# Reading an Interface One Mutation at a Time: A Minibinder Against a Bacteroidales Acetyltransferase

The target is a putative acetyltransferase from Bacteroidales, and the sequence used here may be only one domain of it. Enzymes of this kind move an acetyl group from acetyl-CoA to another molecule. The binder is a minibinder of 85 residues. The structures described below are computed models, and the binding outcomes were likewise estimated by computation from predicted interfaces; nothing has been measured.

Target sequence: MIRHFQQQDEAAVIQIWLEASAIAHSFIPRSYWESKIPDMRNKYLPQSQTLIHEDEHTNEVTGFISLINNYIAALFVPPDRQGQGIGQTLMAHVKQQHPELELNVYAENTQALAFYKRQGFTVTREQTDEQTGRQEFTMKYQRGA

Starting binder sequence: QPTLAEAVAELEREMTPEEFEEFERLLYRNFRGEAENVRLRPSREPASVEKNPQKLGPGVFRVILTIRFAGFELTLVATIDFPRL

Predicted structure:
Amino acid sequence: MIRHFQQQDEAAVIQIWLEASAIAHSFIPRSYWESKIPDMRNKYLPQSQTLIHEDEHTNEVTGFISLINNYIAALFVPPDRQGQGIGQTLMAHVKQQHPELELNVYAENTQALAFYKRQGFTVTREQTDEQTGRQEFTMKYQRGA
Amino acid sequence: QPTLAEAVAELEREMTPEEFEEFERLLYRNFRGEAENVRLRPSREPASVEKNPQKLGPGVFRVILTIRFAGFELTLVATIDFPRL
Repeated sequence: MIRHFQQQDEAAVIQIWLEASAIAHSFIPRSYWESKIPDMRNKYLPQSQTLIHEDEHTNEVTGFISLINNYIAALFVPPDRQGQGIGQTLMAHVKQQHPELELNVYAENTQALAFYKRQGFTVTREQTDEQTGRQEFTMKYQRGA
Repeated sequence: QPTLAEAVAELEREMTPEEFEEFERLLYRNFRGEAENVRLRPSREPASVEKNPQKLGPGVFRVILTIRFAGFELTLVATIDFPRL
């Protein structure tokens, strides 16, 4: 079930984001993601529109997607819940609301890159992320393209 | 221009305790942390919260937040550099 973010979801969302980011980004130290927790709490979430995927039986938060306008700022699923189609369900939901979507993904995050390509995103720009020194792609999705 | 802390302190002096409690809820639901270009002025407009994001580059946004409440308008700017996926 997909619903809007509520303030009581904050701790669960930050935990999912941290654990999933640290695993997906083995090429970046976990300490980088830990250092971003204050920004996640104070900047990213308050300025984003966040949708929650929730287990209907347990009311557990099982994933989230955050946007600013048509930019996907975050899409994460707890590591032990990955491979169950939750990411695809969240993506399908926002595709219904947004004829165009954009994101930035590290080139070395090959699983995420493959996922976004399957979702119809194409690479439109390549650059270095100044914060980490790692190569990143800008990817875009357009409905009916 | 005041800091955000100075603007909030002025509102605490100008509002009833009940109004200030609700203002703080509106503010902190929509913004926490350091702010730029803080402006506080009287306003006759109805209560509202407006966010106006402007993309500055890959994953980088400047967001103008305007809160109108209890006869005042607070405007502030935050720059957001989202982590990559």

The modelled site on the target has three parts. One is a helical, largely polar stretch from R41 to Q47, with E10 and W33 close by. The second is a greasy patch made by I68, Y71, A73 and A74. The third is a strand region, N104 to Y106, bordered by the acids E102, D129 and E136.

The starting binder met the first part with R32, I80 and P83, and the second with P53, F61 and F82. At its C-terminal end, R84 formed salt bridges with D129 and E136, while L85 packed among A74, F76, L103, V105 and Y116. Each variant below was built on the best design so far, called the template.

## 1. G59→F

This variant carried a single mutation, G59→F, in a loop of the binder. It is expected to hurt binding badly, so the starting design remained the template. G59 made only slight contact with the target's Y71 and N104, and the model gave no trustworthy position for F59. The lost contacts are too small to explain the result; a plausible reason is that the large aromatic ring had no room where glycine has no side chain at all.

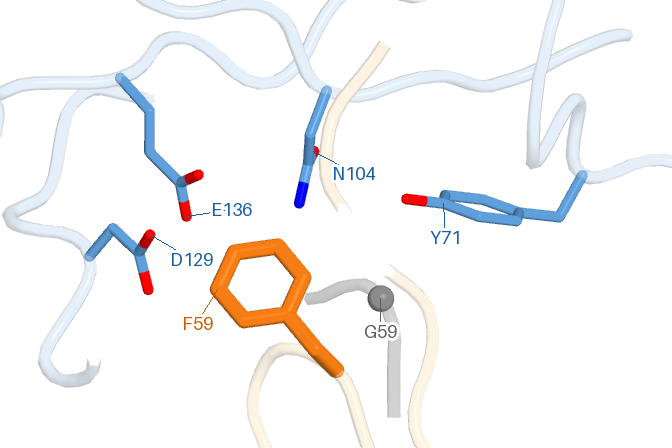
Close-up of G59→F, with the old side chain in gray, the new one in orange and the target's Y71, N104, D129 and E136 in blue. The close-ups each come from a single predicted structure, whose polar contacts are dashed; a bond that most other predictions lack is treated as absent in the text.

## 2. G59→I

The same loop position was changed again, this time by G59→I. The variant underperforms the template in silico by a wide margin, and the template stayed as it was. I59 had no reliable modelled position beside the target's Y71 and N104. Isoleucine is smaller than phenylalanine and not aromatic, so the shared problem is probably side-chain bulk rather than anything peculiar to a ring.

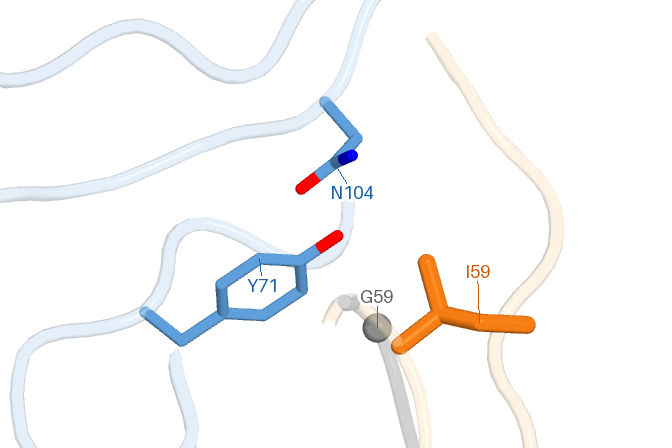
Close-up of G59→I near the target's Y71 and N104.

## 3. A78→R

Here the mutation was A78→R, on the binder's last strand. The modelled interface improves, and this variant became the new template. A78 had no steady contact with the target. The side chain of R78 hydrogen-bonded to the backbone of the target's N42 and packed against K43, while P58 gained contact with R125. D81 lost a backbone hydrogen bond to Y44. The likely benefit is reach: a long, polar side chain found partners that alanine's methyl group could not.

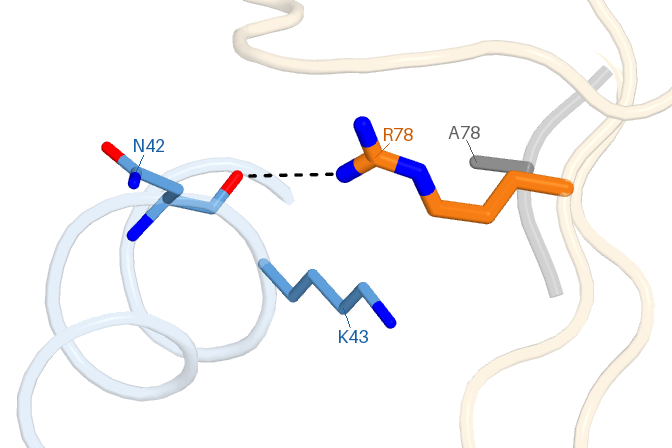
Close-up of A78→R beside the target's N42 and K43.

## 4. D81→Y + R84→H

Two mutations near the C-terminus were combined, D81→Y on the last strand and R84→H in the loop after it. The result is a large predicted loss, and the template was kept. D81 had hydrogen-bonded to the target's Q131 through both backbone and side chain, and R84 had bridged D129 and E136. Neither replacement could be placed with confidence. Loss of arginine's dependable positive charge beside two acids is a reasonable suspect, but the pair cannot be separated.

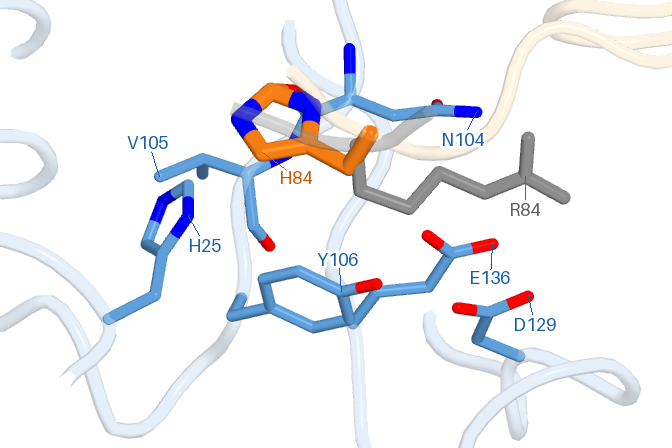
Close-up of R84→H among the target's H25, N104, V105, Y106, D129 and E136.

## 5. I80→V + L85→Q

This variant joined I80→V, on the last strand, to L85→Q, at the binder's final residue. Its predicted binding is essentially unchanged, and the template was not replaced. V80 kept Y44 and Q47 but lost K43. Q85 gave up packing on F76, L103 and V105, while its side chain hydrogen-bonded to Y116 and to the backbone of I72 and L75. Elsewhere, R84 lost its salt bridge with D129. Gains and losses may have cancelled, though the contacts cannot show which mutation contributed what.

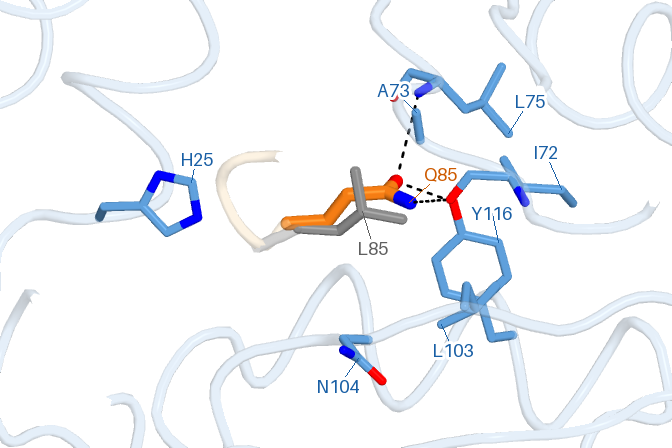
Close-up of L85→Q with the target's H25, I72, A73, L75, L103, N104 and Y116.

## 6. P58→K + G59→F

Two neighbouring loop residues were changed together, P58→K and G59→F. The modelled interface deteriorates severely, so the template stood. P58 had packed on the target's R125 and Q127, and neither new side chain had a dependable modelled position. G59→F alone had already carried a large predicted penalty, so bulk at 59 may account for much of this one. What P58→K added remains unknown.

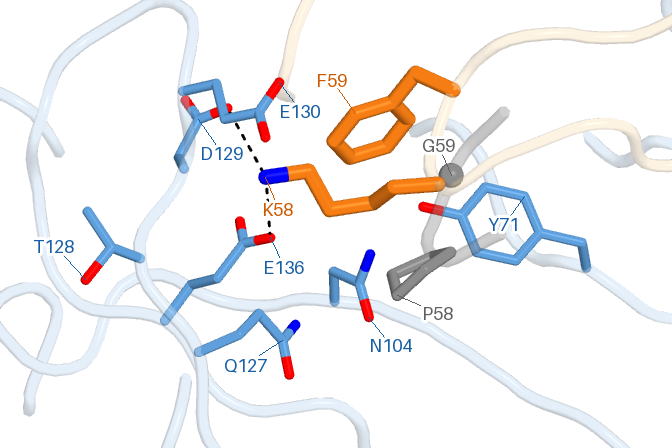
Close-up of P58→K + G59→F near the target's Y71, N104, Q127, T128, D129, E130 and E136.

## 7. I80→Y + R84→E

The mutations here were I80→Y, on the last strand, and R84→E, in the C-terminal loop. The variant is expected to hurt binding greatly, and the template was retained. I80 had packed on K43, Y44 and Q47; R84 had bridged D129 and E136. The model settled on no clear position for either replacement. Glutamate would put a negative charge beside two negative residues, an evident mismatch, although I80→Y may also have done harm.

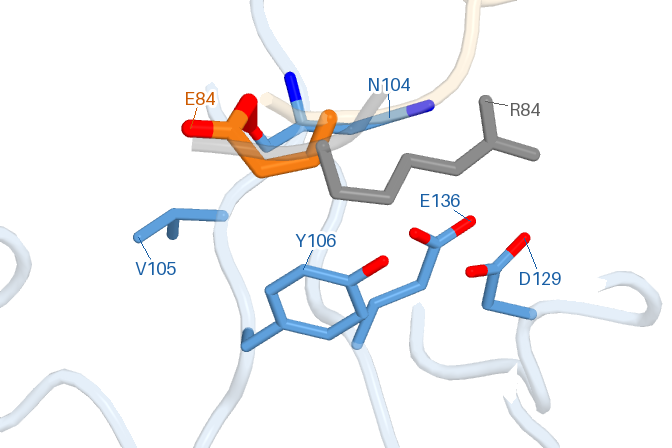
Close-up of R84→E with the target's N104, V105, Y106, D129 and E136.

## 8. L65→T + L85→Q

This variant paired L65→T, on the third strand, with L85→Q, at the C-terminus. It outperforms the template in silico, and both mutations were carried forward. L65 had no steady contact, whereas T65 hydrogen-bonded to the target's Q47. Q85 exchanged some greasy packing for side-chain hydrogen bonds to Y116 and to the backbone of I72 and L75. P53 also gained contact with N69. Added polar pairing probably helped, but the share owed to each mutation is unresolved.

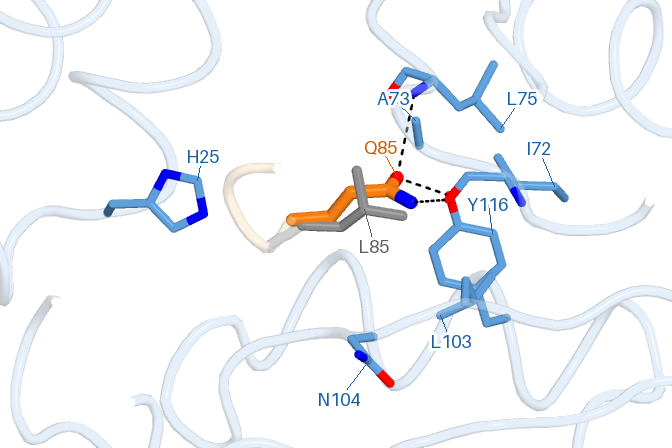
Close-up of L85→Q with the target's H25, I72, A73, L75, L103, N104 and Y116.

## 9. R29→N + P53→V

R29→N, in the second helix, was tested with P53→V, on the second strand. A predicted loss followed, and the template was unchanged. R29 had only brushed Q7 and P46, and N29 had no steady contact. V53 still packed on I68 but no longer on N69. T65 also lost its hydrogen bond to Q47, and R84 its salt bridge with D129. The smaller contact set fits the outcome, without showing which mutation mattered more.

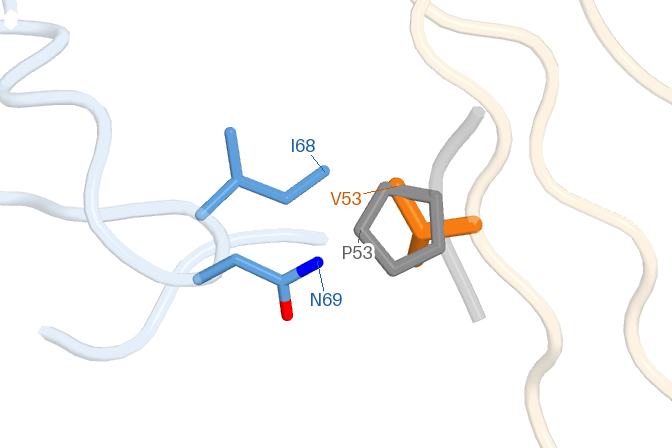
Close-up of P53→V beside the target's I68 and N69.

## 10. E12→K + Q85→N

The first helix received E12→K, and the C-terminal residue became asparagine through Q85→N. Predicted binding is about level with the template, which was kept. Position 12 had no steady target contact before or after. N85 lost the hydrogen bonds to H25, I72, L75 and Y116, but kept its backbone pairing with N104 and Y106, added a side-chain hydrogen bond to N104's backbone and packed on V105. Asparagine is shorter than glutamine yet still polar, which may explain why new contacts could stand in for old ones.

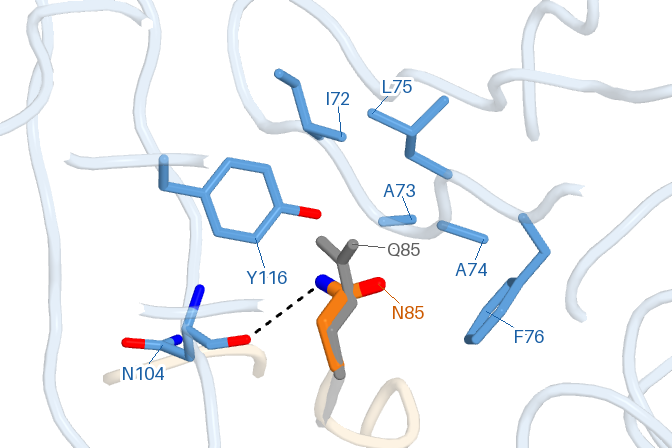
Close-up of Q85→N near the target's I72, A73, A74, L75, F76, N104 and Y116.

## 11. R29→L + N30→Y

Two adjacent residues in the second helix were altered, R29→L and N30→Y. This variant underperforms in silico, so the template did not change. L29 kept the same slight contacts with Q7 and P46, and Y30 gained a backbone hydrogen bond to Q47. Farther away, R84 lost its packing and salt bridge with D129. That distant loss may be part of the cost; the local contacts do not explain it.

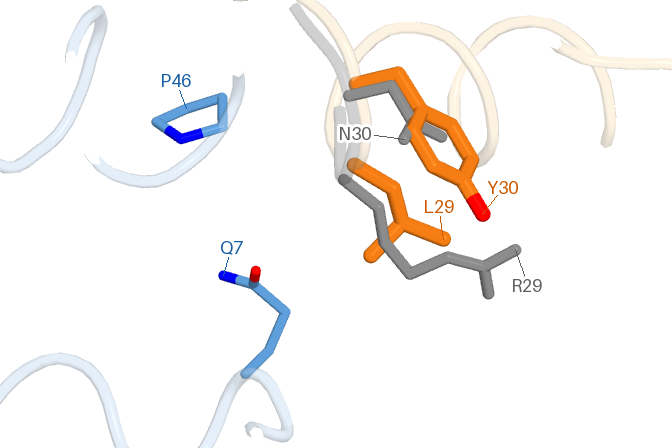
Close-up of R29→L + N30→Y beside the target's Q7 and P46.

## 12. D81→L + P83→I

D81→L, on the last strand, was combined with P83→I, in the following loop. The pair is expected to hurt binding, and the template was preserved. L81 replaced a side-chain hydrogen bond to Q131 with packing on it and gained a backbone hydrogen bond to Y44. I83 kept Y44 but exchanged W33 for W17 and K36. R84 also lost D129. Leucine cannot offer Q131 a polar partner, which may have contributed, but P83→I clouds the reading.

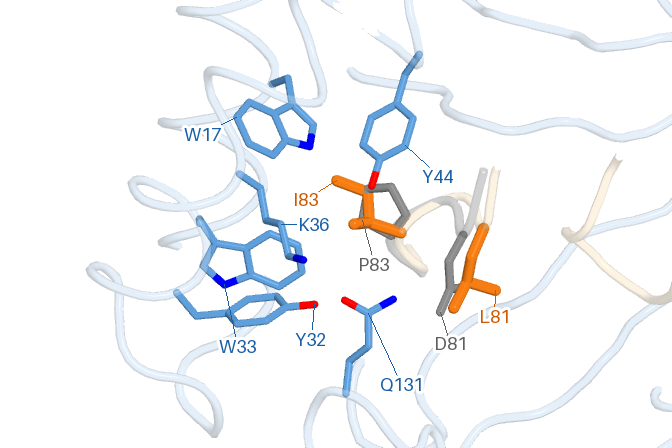
Close-up of D81→L + P83→I among the target's W17, Y32, W33, K36, Y44 and Q131.

## 13. R78→S + I80→T

Two positions on the last strand were shortened, by R78→S and I80→T. The modelled interface deteriorates, and the template held. R78 had hydrogen-bonded to Q47 and to the backbone of N42 while packing on K43 and Q47; S78 only grazed Q47. T80 kept Y44 but lost K43 and Q47, and T65 lost its hydrogen bond to Q47. The shorter side chains probably left much of the helical surface uncovered.

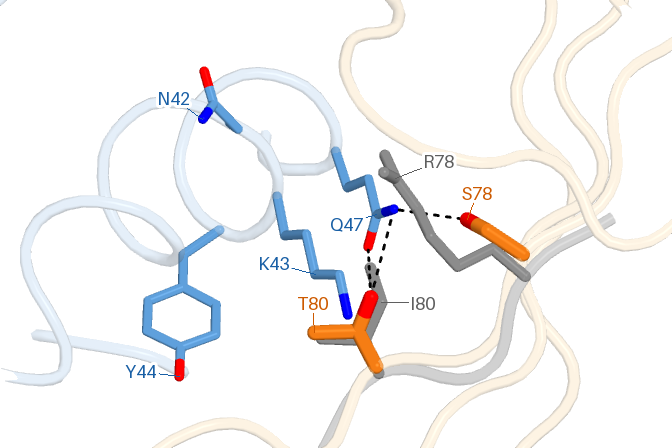
Close-up of R78→S + I80→T facing the target's N42, K43, Y44 and Q47.

## 14. R32→F + K55→Q

Both mutations removed a positive charge: R32→F in a loop and K55→Q on the second strand. The outcome is a predicted loss, leaving the template in place. R32 had a salt bridge with E10 and a side-chain hydrogen bond to the backbone of R41; F32 kept only packing on N42. Q55 retained a hydrogen bond to E102, but not the salt bridge. Fewer opposite-charge pairs offer a sensible explanation, though the two sites were not tested separately.

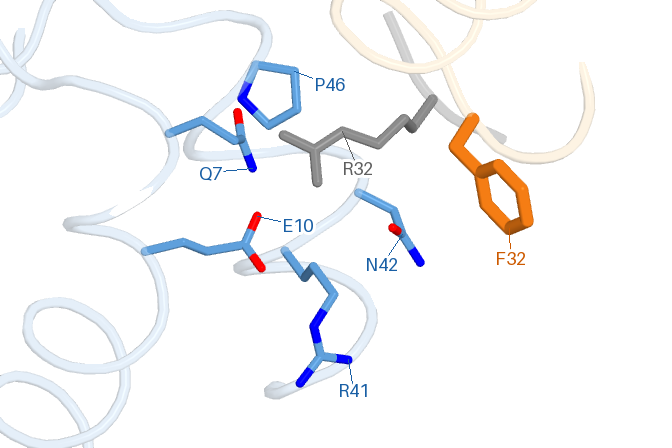
Close-up of R32→F near the target's Q7, E10, R41, N42 and P46.

## 15. N30→Y + F31→Y

N30→Y, in the second helix, was joined to F31→Y, in the loop that follows. The variant underperforms the template in silico, so no change was carried forward. Y30 touched P46 and Q47 as lightly as N30 had, and Y31 kept only a faint contact with Q47. These small differences do not account for the result.

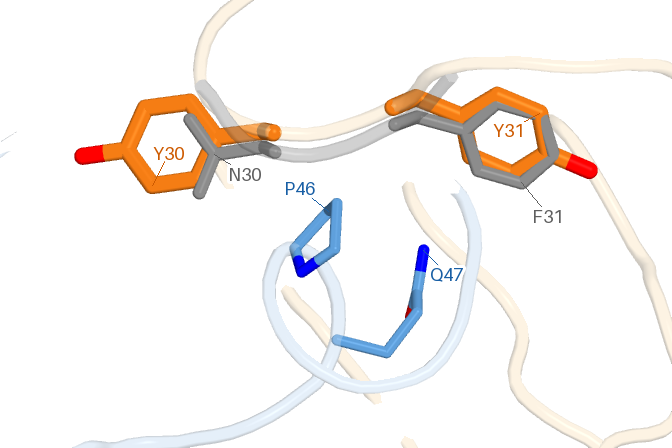
Close-up of N30→Y + F31→Y beside the target's P46 and Q47.

## 16. R29→Q + I80→L

This variant combined R29→Q, in the second helix, with I80→L, on the last strand. Its predicted binding is roughly equal to the template's, and the template stayed. Q29 kept a slight contact with P46 alone. L80 packed on K43 but no longer on Y44 or Q47, while D81 gained a backbone hydrogen bond to Y44. Leucine is as greasy as isoleucine and similar in size, which may be why the change was tolerated.

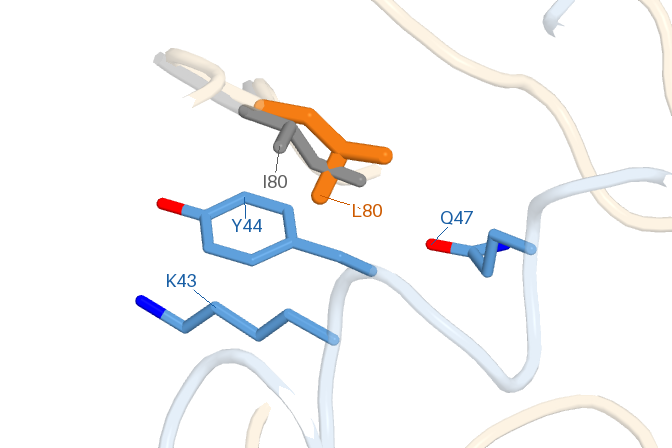
Close-up of I80→L with the target's K43, Y44 and Q47.

## 17. F61→M + R84→L

F61→M, on the third strand, was paired with R84→L, in the C-terminal loop. A large predicted loss resulted, and the template was left alone. M61 kept Y71 but not I68. L84 still packed on N104, Y106 and E136, yet both salt bridges were gone. An uncharged side chain cannot satisfy D129 and E136 as arginine can, a likely part of the penalty, with F61→M possibly adding to it.

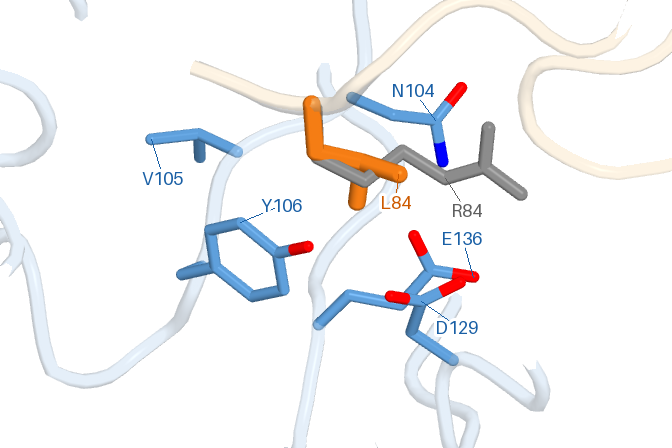
Close-up of R84→L among the target's N104, V105, Y106, D129 and E136.

## 18. P58→V + Q85→E

Here P58→V, in a loop, accompanied Q85→E, at the C-terminus. Binding is expected to be worse, and the template was retained. V58 left R125 and Q127 for Y71, E102 and T138, with a backbone hydrogen bond to N104. E85 kept most of Q85's hydrogen bonds. P53 lost N69, and R84 lost D129. The local contacts look adequate, so they leave the predicted loss largely unexplained.

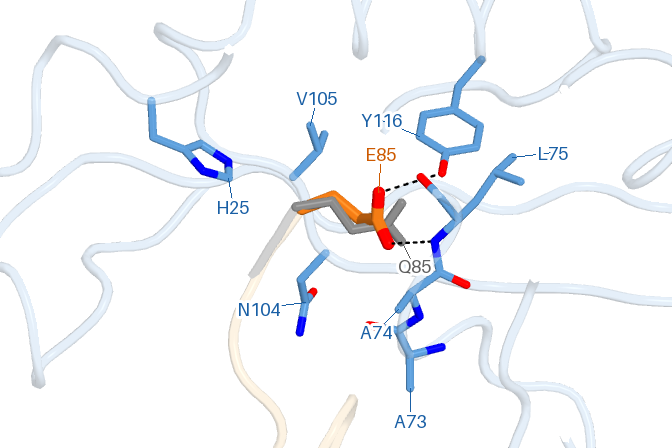
Close-up of Q85→E with the target's H25, A73, A74, L75, N104, V105 and Y116.

## 19. R32→E + R84→I

Two loop arginines were replaced, by R32→E and R84→I. The variant is expected to hurt binding severely, and the template was not replaced. E32 retained only faint contact with N42 and P46, losing the salt bridge with E10. I84 packed broadly on N104, V105, Y106, D129 and E136, but without salt bridges. Lost charge pairing is the likeliest common thread, since packing at 84 was preserved; the two contributions cannot be divided.

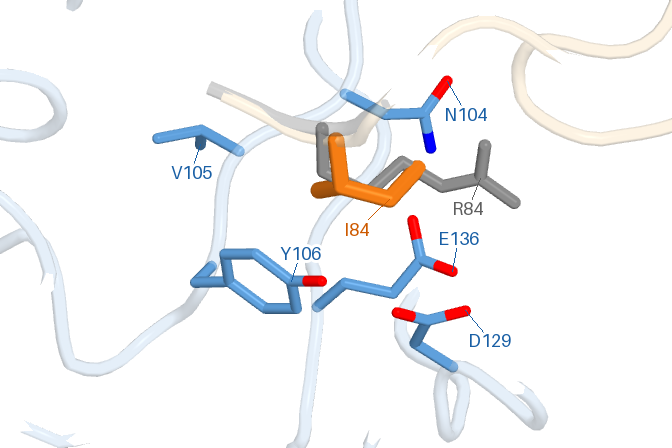
Close-up of R84→I near the target's N104, V105, Y106, D129 and E136.

## The final design

The best design overall was the variant from section 8, which carries A78→R, L65→T and L85→Q. It is predicted to bind far better than the starting design, and its modelled interface is confident.

Final binder sequence: QPTLAEAVAELEREMTPEEFEEFERLLYRNFRGEAENVRLRPSREPASVEKNPQKLGPGVFRVITTIRFAGFELTLVRTIDFPRQ

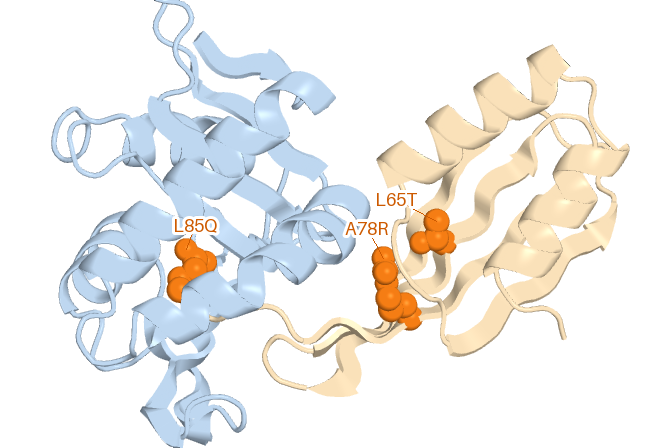
The whole final complex, with the target in pale blue, the binder in pale orange and the side chains that differ from the start as orange spheres.

## What this target wants from a binder

The predictions favor positive charge opposite the target's acids. R84, facing D129 and E136, is the clearest case: histidine, glutamate, leucine and isoleucine there all came with large predicted losses, though always beside a second mutation. R32, facing E10, and K55, facing E102, appear to play similar roles, on thinner evidence.

Along the target's R41 to Q47 stretch, the predictions favor a long, polar side chain at 78. Arginine helped there on its own, and the variant with serine lost ground. Threonine at 65 can pair with Q47, but its separate value is unknown. Position 80 seems to suit a medium-sized greasy residue: variants with valine or leucine held level, while those with threonine or tyrosine fell behind, each with a partner mutation that may share the blame.

Against the greasy patch, F61, F82 and P53 supply the packing, and the variants that changed F61 or P53 lost ground. At the C-terminus, glutamine belongs to the best design, yet asparagine was predicted to do about as well, so no single hydrogen bond there looks essential.

The firmest warning concerns G59. Both phenylalanine and isoleucine were predicted to be very damaging on their own, so this position is best left as glycine. It is also wise to avoid removing or reversing the charge at 84, and to treat tyrosine at 30 with caution, since both variants carrying it were predicted to be worse for reasons the contacts do not reveal.